Single replacements in a minibinder against TusD

The target is the sulfurtransferase complex subunit TusD from Gammaproteobacteria.

Target sequence: MSDHQVVKFSILVTGSPASHQSASTAYQFCCALLEAGHQVSGVFFYLDGVLNASNLVSPATDEVNLPELWSTLALQHQFPLEVCVAASLRRGIVNEQEAEHLALSSYNLKSPFVLSGLGQLAELSANCDRLMQF

Starting minibinder sequence: GPIDPEAYAYADLSLAYRSFTDDNGNRIFFFRERGYDIIVAVTPDNRVVVLVEKDERTTIVVKPYRPQ

Predicted structure:
């Protein structure tokens, strides 16, 4: 039963998955609001939050794999995972195209995470009822 | 001094160095001032979003759009 007022959220994640609870809290918040029948317009990863996009994490057995959880959630509910390109490059988060352009030996960001700029953050902030920052 | 994001809510949008309309009808405008990047988004439902960024310090303000 989804007979309720639907709220559309955009989510800004600035915390690293490894060093702060804020990224895990953002993920749980997204799960809870989606279960309540609300919508996510998109998630934008900025500052240390870009580390959520790495496909090279191997957490301990009793820890969640936030990059995989984000990917599964976004694909299931069809919202974008936008990752700040400048913050990513400063922190060693690189997709295949950037690795080739910069002559780097490898890359660690892939679909459904997408590199983007702060213009997309402005668009996400405009295209929502609520902007939540973690 | 620093950029006042609320002042950009009333900026002359014709002075943006780049602009476009996104798929949701938001009009997006780009400015640069004193090393800051400023992005103004005007929504079809009469809101204005101002994003100001310099050196990974970002401020976002959302205000009602008040036509001049």
């Amino acid at each position: 039963m989804s007979d309720h007022q639907v709220v559309k959220f955009s989510i800004l994640v600035t915390g690293s998955p490894a060093s702060h609870q804020s990224a895990s809290t953002a993920y749980q918040f997204c799960c809870a609001l989606l279960e309540a029948g609300h919508q996510v317009s998109g998630v934008f990863f900025y500052l240390d939050g870009v580390l959520n996009a790495s496909n090279l994490v191997s957490p301990a057995t009793d820890e969640v794999n936030l990059p995989e959880l984000w990917s599964t959630l976004a694909l299931q509910h069809q919202f974008p995972l936008e990752v700040c390109v400048a913050a990513s490059l400063r922190r060693g988060i690189v997709n295949e195209q950037e690795a080739e352009h910069l002559a780097l030996s490898s890359y660690n960001l892939k679909s459904p995470f997408v590199l983007s700029g702060l213009g997309q953050l402005a668009e996400l902030s405009a295209n929502c009822d609520r902007l939540m920052q973690f | 001094g620093p950029i006042d994001p609320e002042a950009y809510a009333y900026a002359d949008l014709s002075l943006a160095y780049r602009s476009f309309t996104d798929d949701n009808g938001n009009r997006i405008f780009f400015f640069r001032e004193r090393g800051y990047d400023i992005i103004v988004a005007v929504t079809p439902d009469n809101r204005v979003v101002v994003l100001v960024e310099k050196d990974e310090r970002t401020t976002i303000v959302v205000k009602p759009y008040r036509p001049q």

All structures and outcomes described here are computed predictions, and none has been tested experimentally.

In trial 1, once R47N is introduced into the starting design, which serves as the first template, the predicted interaction with the target weakens greatly. Arg47, on binder strand 4, hydrogen-bonds to the backbone of target Ala126. With Asn there, the binder has no reliable placement on the target. The shorter side chain probably cannot reach that backbone.

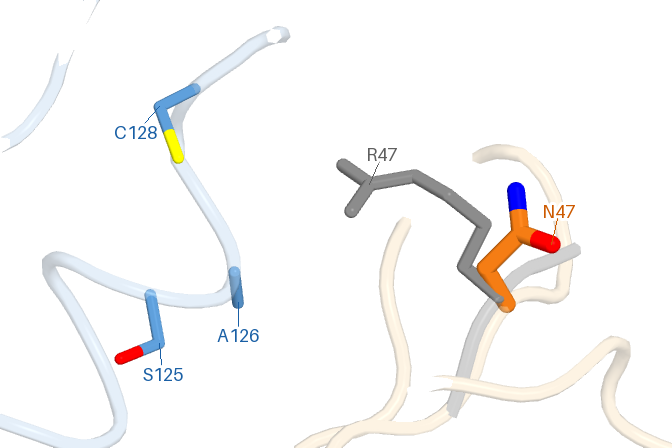
R47N laid onto the template's pose, with the old side chain in gray, the new one in orange and target Ser125, Ala126 and Cys128 in blue. In every panel, a dashed line is a polar contact in that particular model; a bond that most other predictions lack is treated as absent in the text.

Carrying V49M in trial 2, the binder is expected to attach less firmly. Val49, also on binder strand 4, rests against target Ser125 and Ala126, whereas the variant has no well-defined binding mode. These small helical residues may let the strand approach too closely for a long Met to fit.

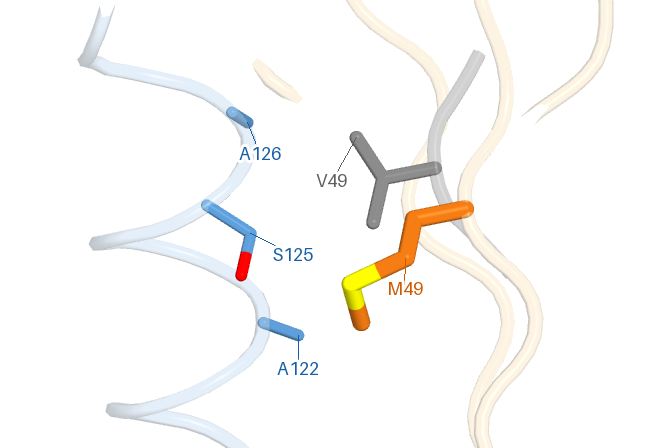
V49M with target Ala122, Ser125 and Ala126.

The replacement in trial 3 is N46D, and the modelled hold on the target is looser. Asn46 of binder strand 4 has no consistent target contact, yet Asp leaves the binder's position uncertain. The replacement adds a negative charge, but the contacts do not explain the loss.

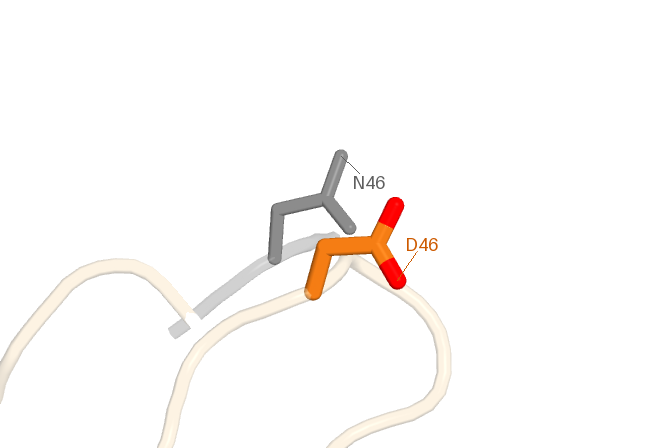
N46D, with no target residue near enough to be drawn.

For V62R in trial 4, the predicted binding outlook is positive. Val62, on binder strand 5, makes no lasting contact with the target, while Arg hydrogen-bonds to the backbone of target Ser125, Cys128 and Asp129. Its long side chain and guanidinium group appear well suited to the carbonyls exposed where the target helix gives way to a loop. V62R is carried into the template.

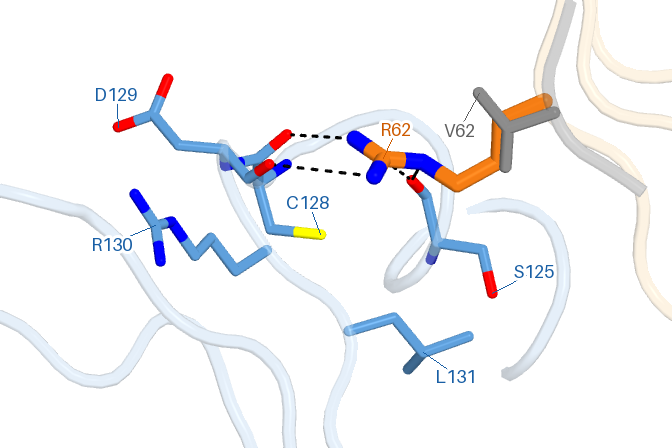
V62R with target Ser125, Cys128, Asp129, Arg130 and Leu131.

When L51F is put into this template in trial 5, predicted affinity falls sharply. Leu51, on binder strand 4, lies against target Leu121 and Ala122, and Phe yields no dependable complex. Both side chains are hydrophobic, so the likely problem is the size and rigidity of the ring against the target helix.

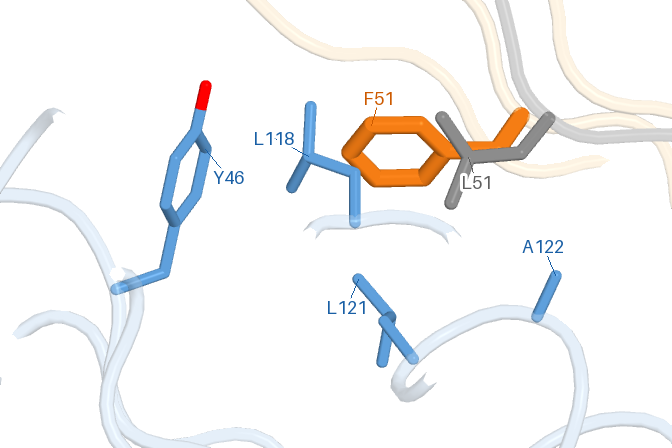
L51F with target Tyr46, Leu118, Leu121 and Ala122.

The F20Q variant of trial 6 loses predicted affinity. Phe20, on binder strand 1, touches target Glu123; Gln keeps no stable contact, and the binder shifts. Binder Asn24 gains a hydrogen bond to target Glu123, and binder Asn26 meets target Gly119 and bonds to its backbone. However, binder Asp22 and Ile28 leave target Glu123, and Asn24 leaves target Asn127. The new polar contacts apparently do not make up for the lost packing.

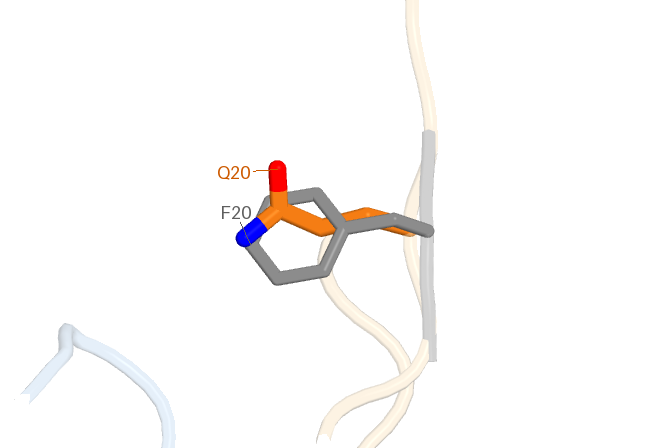
F20Q, with the template laid onto the variant's pose and no target residue near enough to be drawn.

Once I60F is introduced in trial 7, the computed interaction weakens markedly. Ile60, on binder strand 5, sits against target Leu121 and Leu131, but the Phe variant cannot be placed with confidence. As at binder position 51, this hydrophobic surface seems to accommodate a branched aliphatic side chain better than a ring.

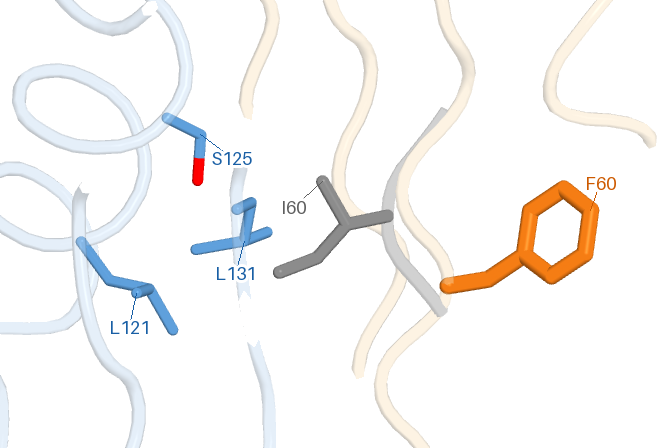
I60F laid onto the template's pose, with target Leu121, Ser125 and Leu131.

Carrying I28H in trial 8, the binder is predicted to attach far less firmly. Ile28, on binder strand 2, leans on target Glu123, and with His no clear bound arrangement emerges. A flat, polar imidazole may fail to reproduce that packing, or may support the strand less well than the β-branched Ile.

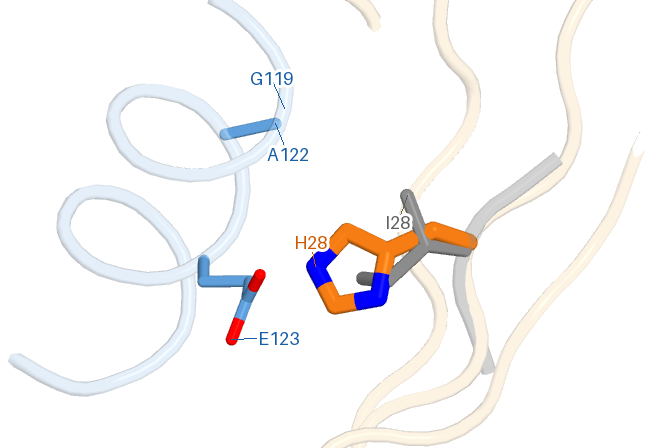
I28H laid onto the template's pose, with target Gly119, Ala122 and Glu123.

Trial 9 makes the replacement N24K, and the expected hold on the target is much looser. Asn24 lies in a binder loop against target Asn127, whereas the Lys variant has no settled position on the target. Asn readily adopts turn conformations, so Lys may disturb the loop as well as the contact.

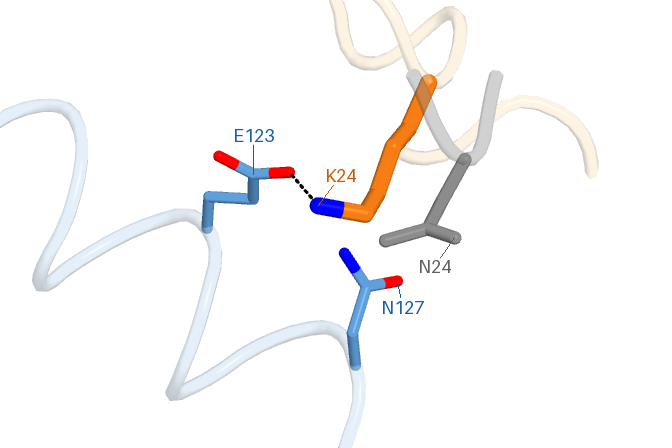
N24K with target Glu123 and Asn127.

For D22S in trial 10, the predicted binding outlook is strongly positive. Asp22, on binder strand 1, presses against target Glu123, bringing negative charges together. Ser instead hydrogen-bonds to that glutamate. Binder Asn24 and Asn26 also gain hydrogen bonds to it, and Asn26 packs against it, while binder Phe20 loses its contact. Removing the repulsion probably lets these neutral donors gather around the carboxylate. The template now carries D22S/V62R.

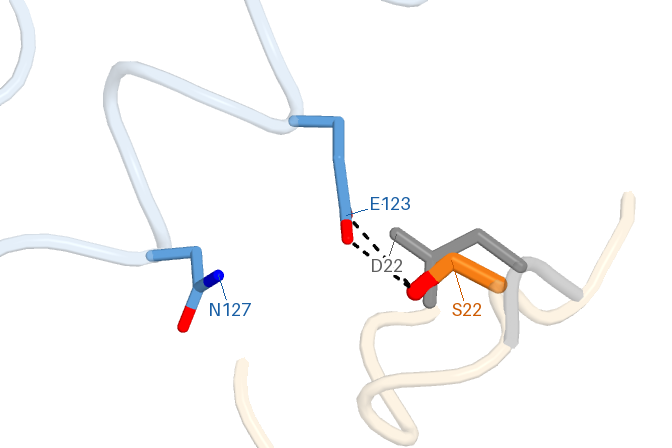
D22S with target Glu123 and Asn127.

When E53V is put into the binder in trial 11, modelled affinity falls steeply. Glu53, on binder strand 4, contacts target Leu118, as does Val. Elsewhere, binder Ile39 loses target Gly119 and Ala122, and binder Leu51 loses Leu118, although binder Asn26 gains a hydrogen bond to target Asn127. The cost seems to lie in poorer packing by neighbouring residues along the target helix.

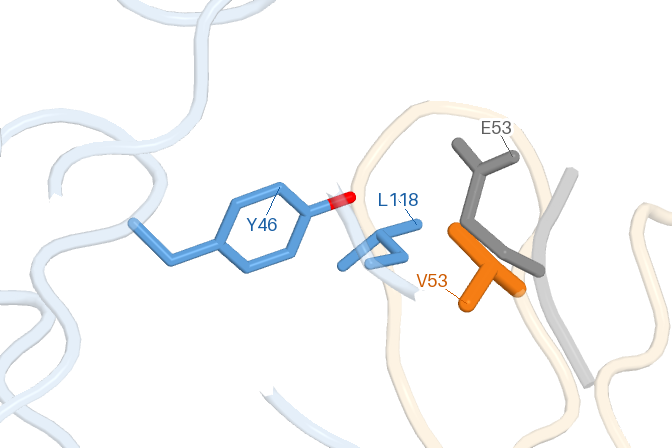
E53V with target Tyr46 and Leu118.

The R62P variant of trial 12 loses computed affinity. In the current template, binder Arg62 hydrogen-bonds to the backbone of target Ser125 and Cys128 and lies against target Leu131. Pro has no donor group and maintains no target contact. Binder Ser22 gains packing against target Glu123, and binder Glu53 a hydrogen bond to target Tyr46, but these apparently do not compensate.

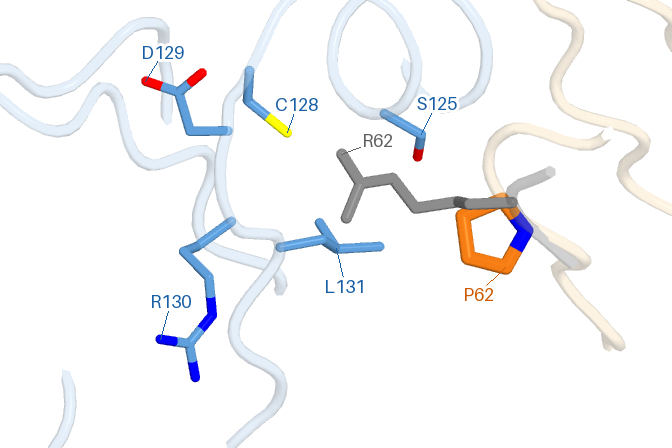
R62P with target Ser125, Cys128, Asp129, Arg130 and Leu131.

Once E56F is introduced in trial 13, the predicted interaction weakens greatly. Glu56, in a binder loop, rests against target Leu47 and Arg90 and forms salt bridges with target Arg90 and Arg91. Phe gives no credible bound arrangement, plausibly because it leaves these arginines without a partner of opposite charge.

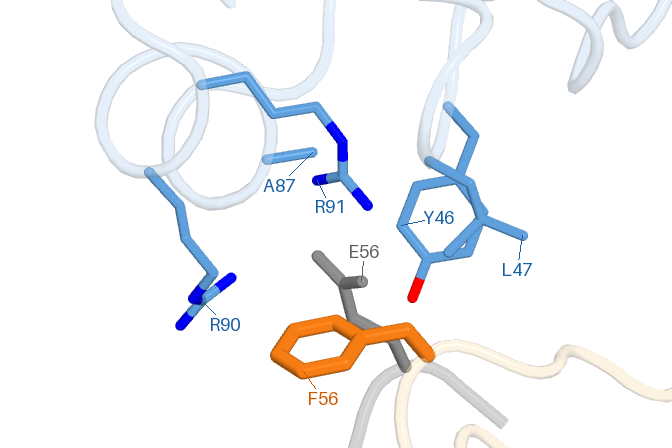
E56F with target Tyr46, Leu47, Ala87, Arg90 and Arg91.

Carrying E56L in trial 14, the binder is expected to attach much less firmly. Leu is closer in size to binder Glu56, but it too cannot form the salt bridges to target Arg90 and Arg91, and the complex is again poorly defined. Together, the two replacements suggest that hydrophobic packing cannot stand in for the carboxylate.

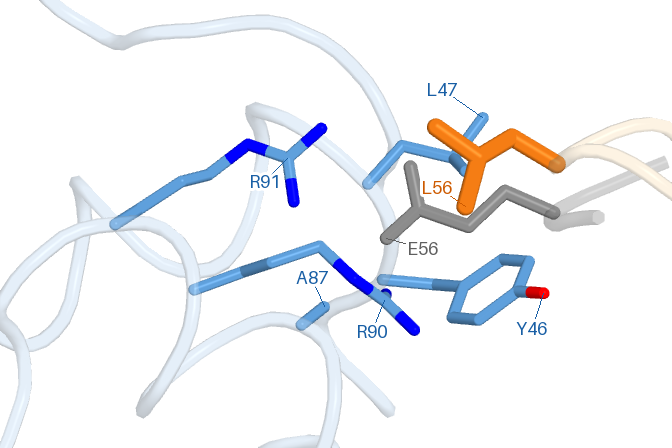
E56L with target Tyr46, Leu47, Ala87, Arg90 and Arg91.

The replacement in trial 15 is E53F, and the modelled hold is far looser. Where binder Glu53 touches target Leu118, Phe also reaches target Tyr46 and Leu121, and binder Asn26 gains a hydrogen bond to target Asn127. Yet binder Ile39, Leu51 and Glu56 lose their packing against target Gly119, Leu118 and Arg90, respectively. Small Val and large Phe both unsettle nearby contacts, which suggests that polarity matters here more than size.

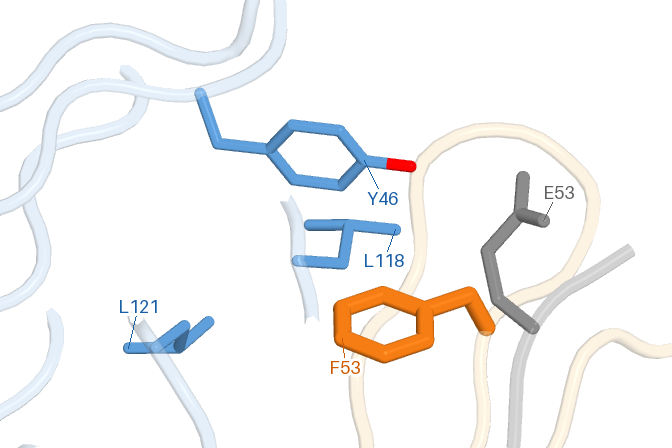
E53F with target Tyr46, Leu118 and Leu121.

For R62I in trial 16, the computed binding outlook is negative. Ile only grazes target Ser125, giving up the bonds of binder Arg62 to the backbone of target Ser125 and Cys128 and its contact with target Leu131. Val, Pro and Ile all rank below Arg. Since Val and Ile suit a strand, reach and hydrogen bonding probably account for the difference.

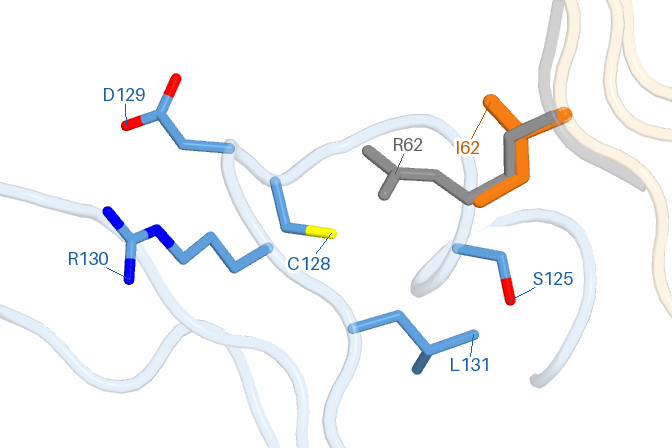
R62I with target Ser125, Cys128, Asp129, Arg130 and Leu131.

When R47I is put into the binder in trial 17, predicted affinity falls sharply. Binder Arg47 bonds to the backbone of target Ala126, which an Ile side chain cannot do, and the variant finds no reliable placement. Taken with R47N, this implies that the position needs both length and a hydrogen-bond donor, and perhaps the positive charge.

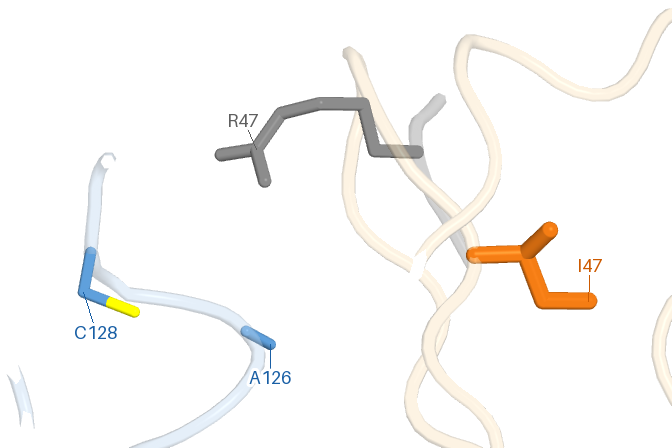
R47I with target Ala126 and Cys128.

The T58L variant of trial 18 gains predicted affinity. Thr58, on binder strand 5, hydrogen-bonds to target Tyr46. Leu packs against that tyrosine instead, while binder Glu53 gains a hydrogen bond to it. The benefit may come from giving the ring a hydrophobic neighbour while the tyrosine still has a polar partner. T58L joins the template.

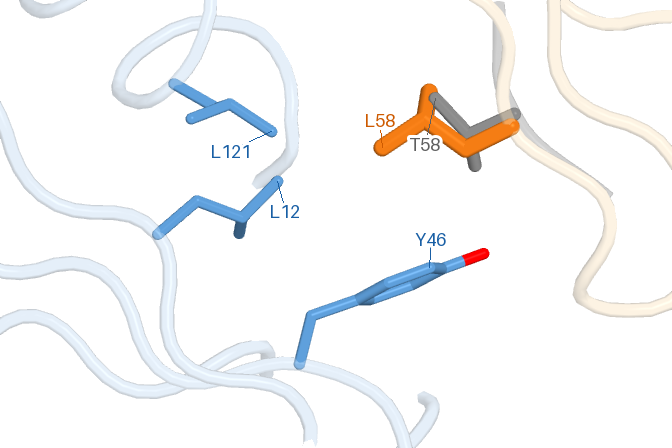
T58L with target Leu12, Tyr46 and Leu121.

Once A41F is introduced in trial 19, the modelled interaction weakens greatly. Ala41, on binder strand 3, sits against target Ala122. Phe spreads across target Ala122, Glu123 and Ala126, and binder Val49 gains contact with Ala122, but binder Ser22, Asn24 and Asn26 all lose their hydrogen bonds to Glu123. The ring appears to disrupt a polar network worth more than the added packing.

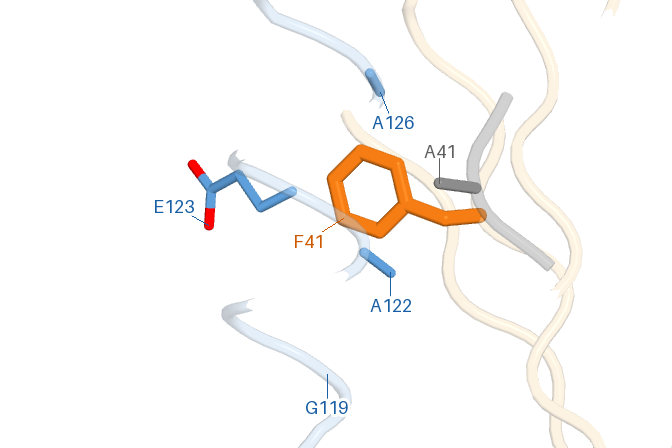
A41F with target Gly119, Ala122, Glu123 and Ala126.

The best design overall is the template from trial 18, which carries D22S/T58L/V62R. It ranks far above the starting design, and its interface is predicted with confidence.

Final sequence: GPIDPEAYAYADLSLAYRSFTSDNGNRIFFFRERGYDIIVAVTPDNRVVVLVEKDERLTIVRKPYRPQ

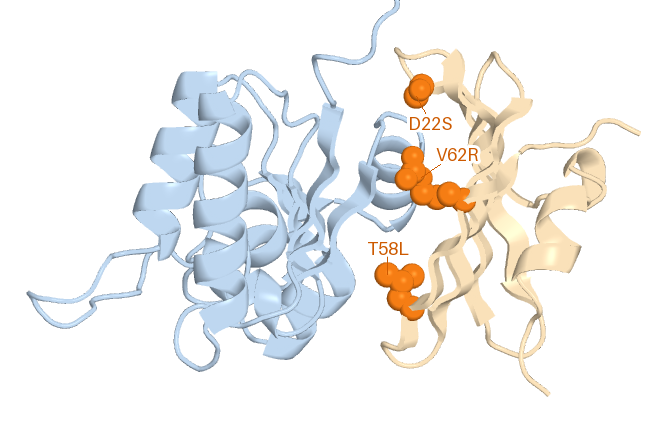
The whole final complex, with the target in pale blue, the binder in pale orange and the side chains of D22S/T58L/V62R as orange spheres.

The predictions favor a binder that lays a closely fitting hydrophobic sheet across the target helix from Leu118 to Ala126 and the adjacent Leu131. Binder Phe30, Ile39, Ala41, Val49, Leu51 and Ile60 form this surface. Where tested, the small or branched aliphatic residues are preferred: Phe at positions 41, 51 or 60 and Met at 49 all lower predicted affinity.

Around that core, the predictions favor side chains matched to each polar feature of the target. Target Glu123 is best met by the neutral donors of binder Ser22, Asn24 and Asn26. The target backbone from Ser125 to Cys128 suits long donors, with Arg preferred at binder positions 47 and 62. Target Arg90 and Arg91 call for the carboxylate of binder Glu56, and target Tyr46 for binder Leu58 as a packing partner and Glu53 as a hydrogen-bond partner. Binder Phe20, Ile28 and Asn46 also outrank their tested replacements, although they make no consistent target contact in the final complex.

The predictions disfavor a negative charge beside target Glu123, Lys at binder position 24, added bulk in the core, shorter side chains at binder positions 47 and 62, and hydrophobic replacements for binder Glu53 or Glu56.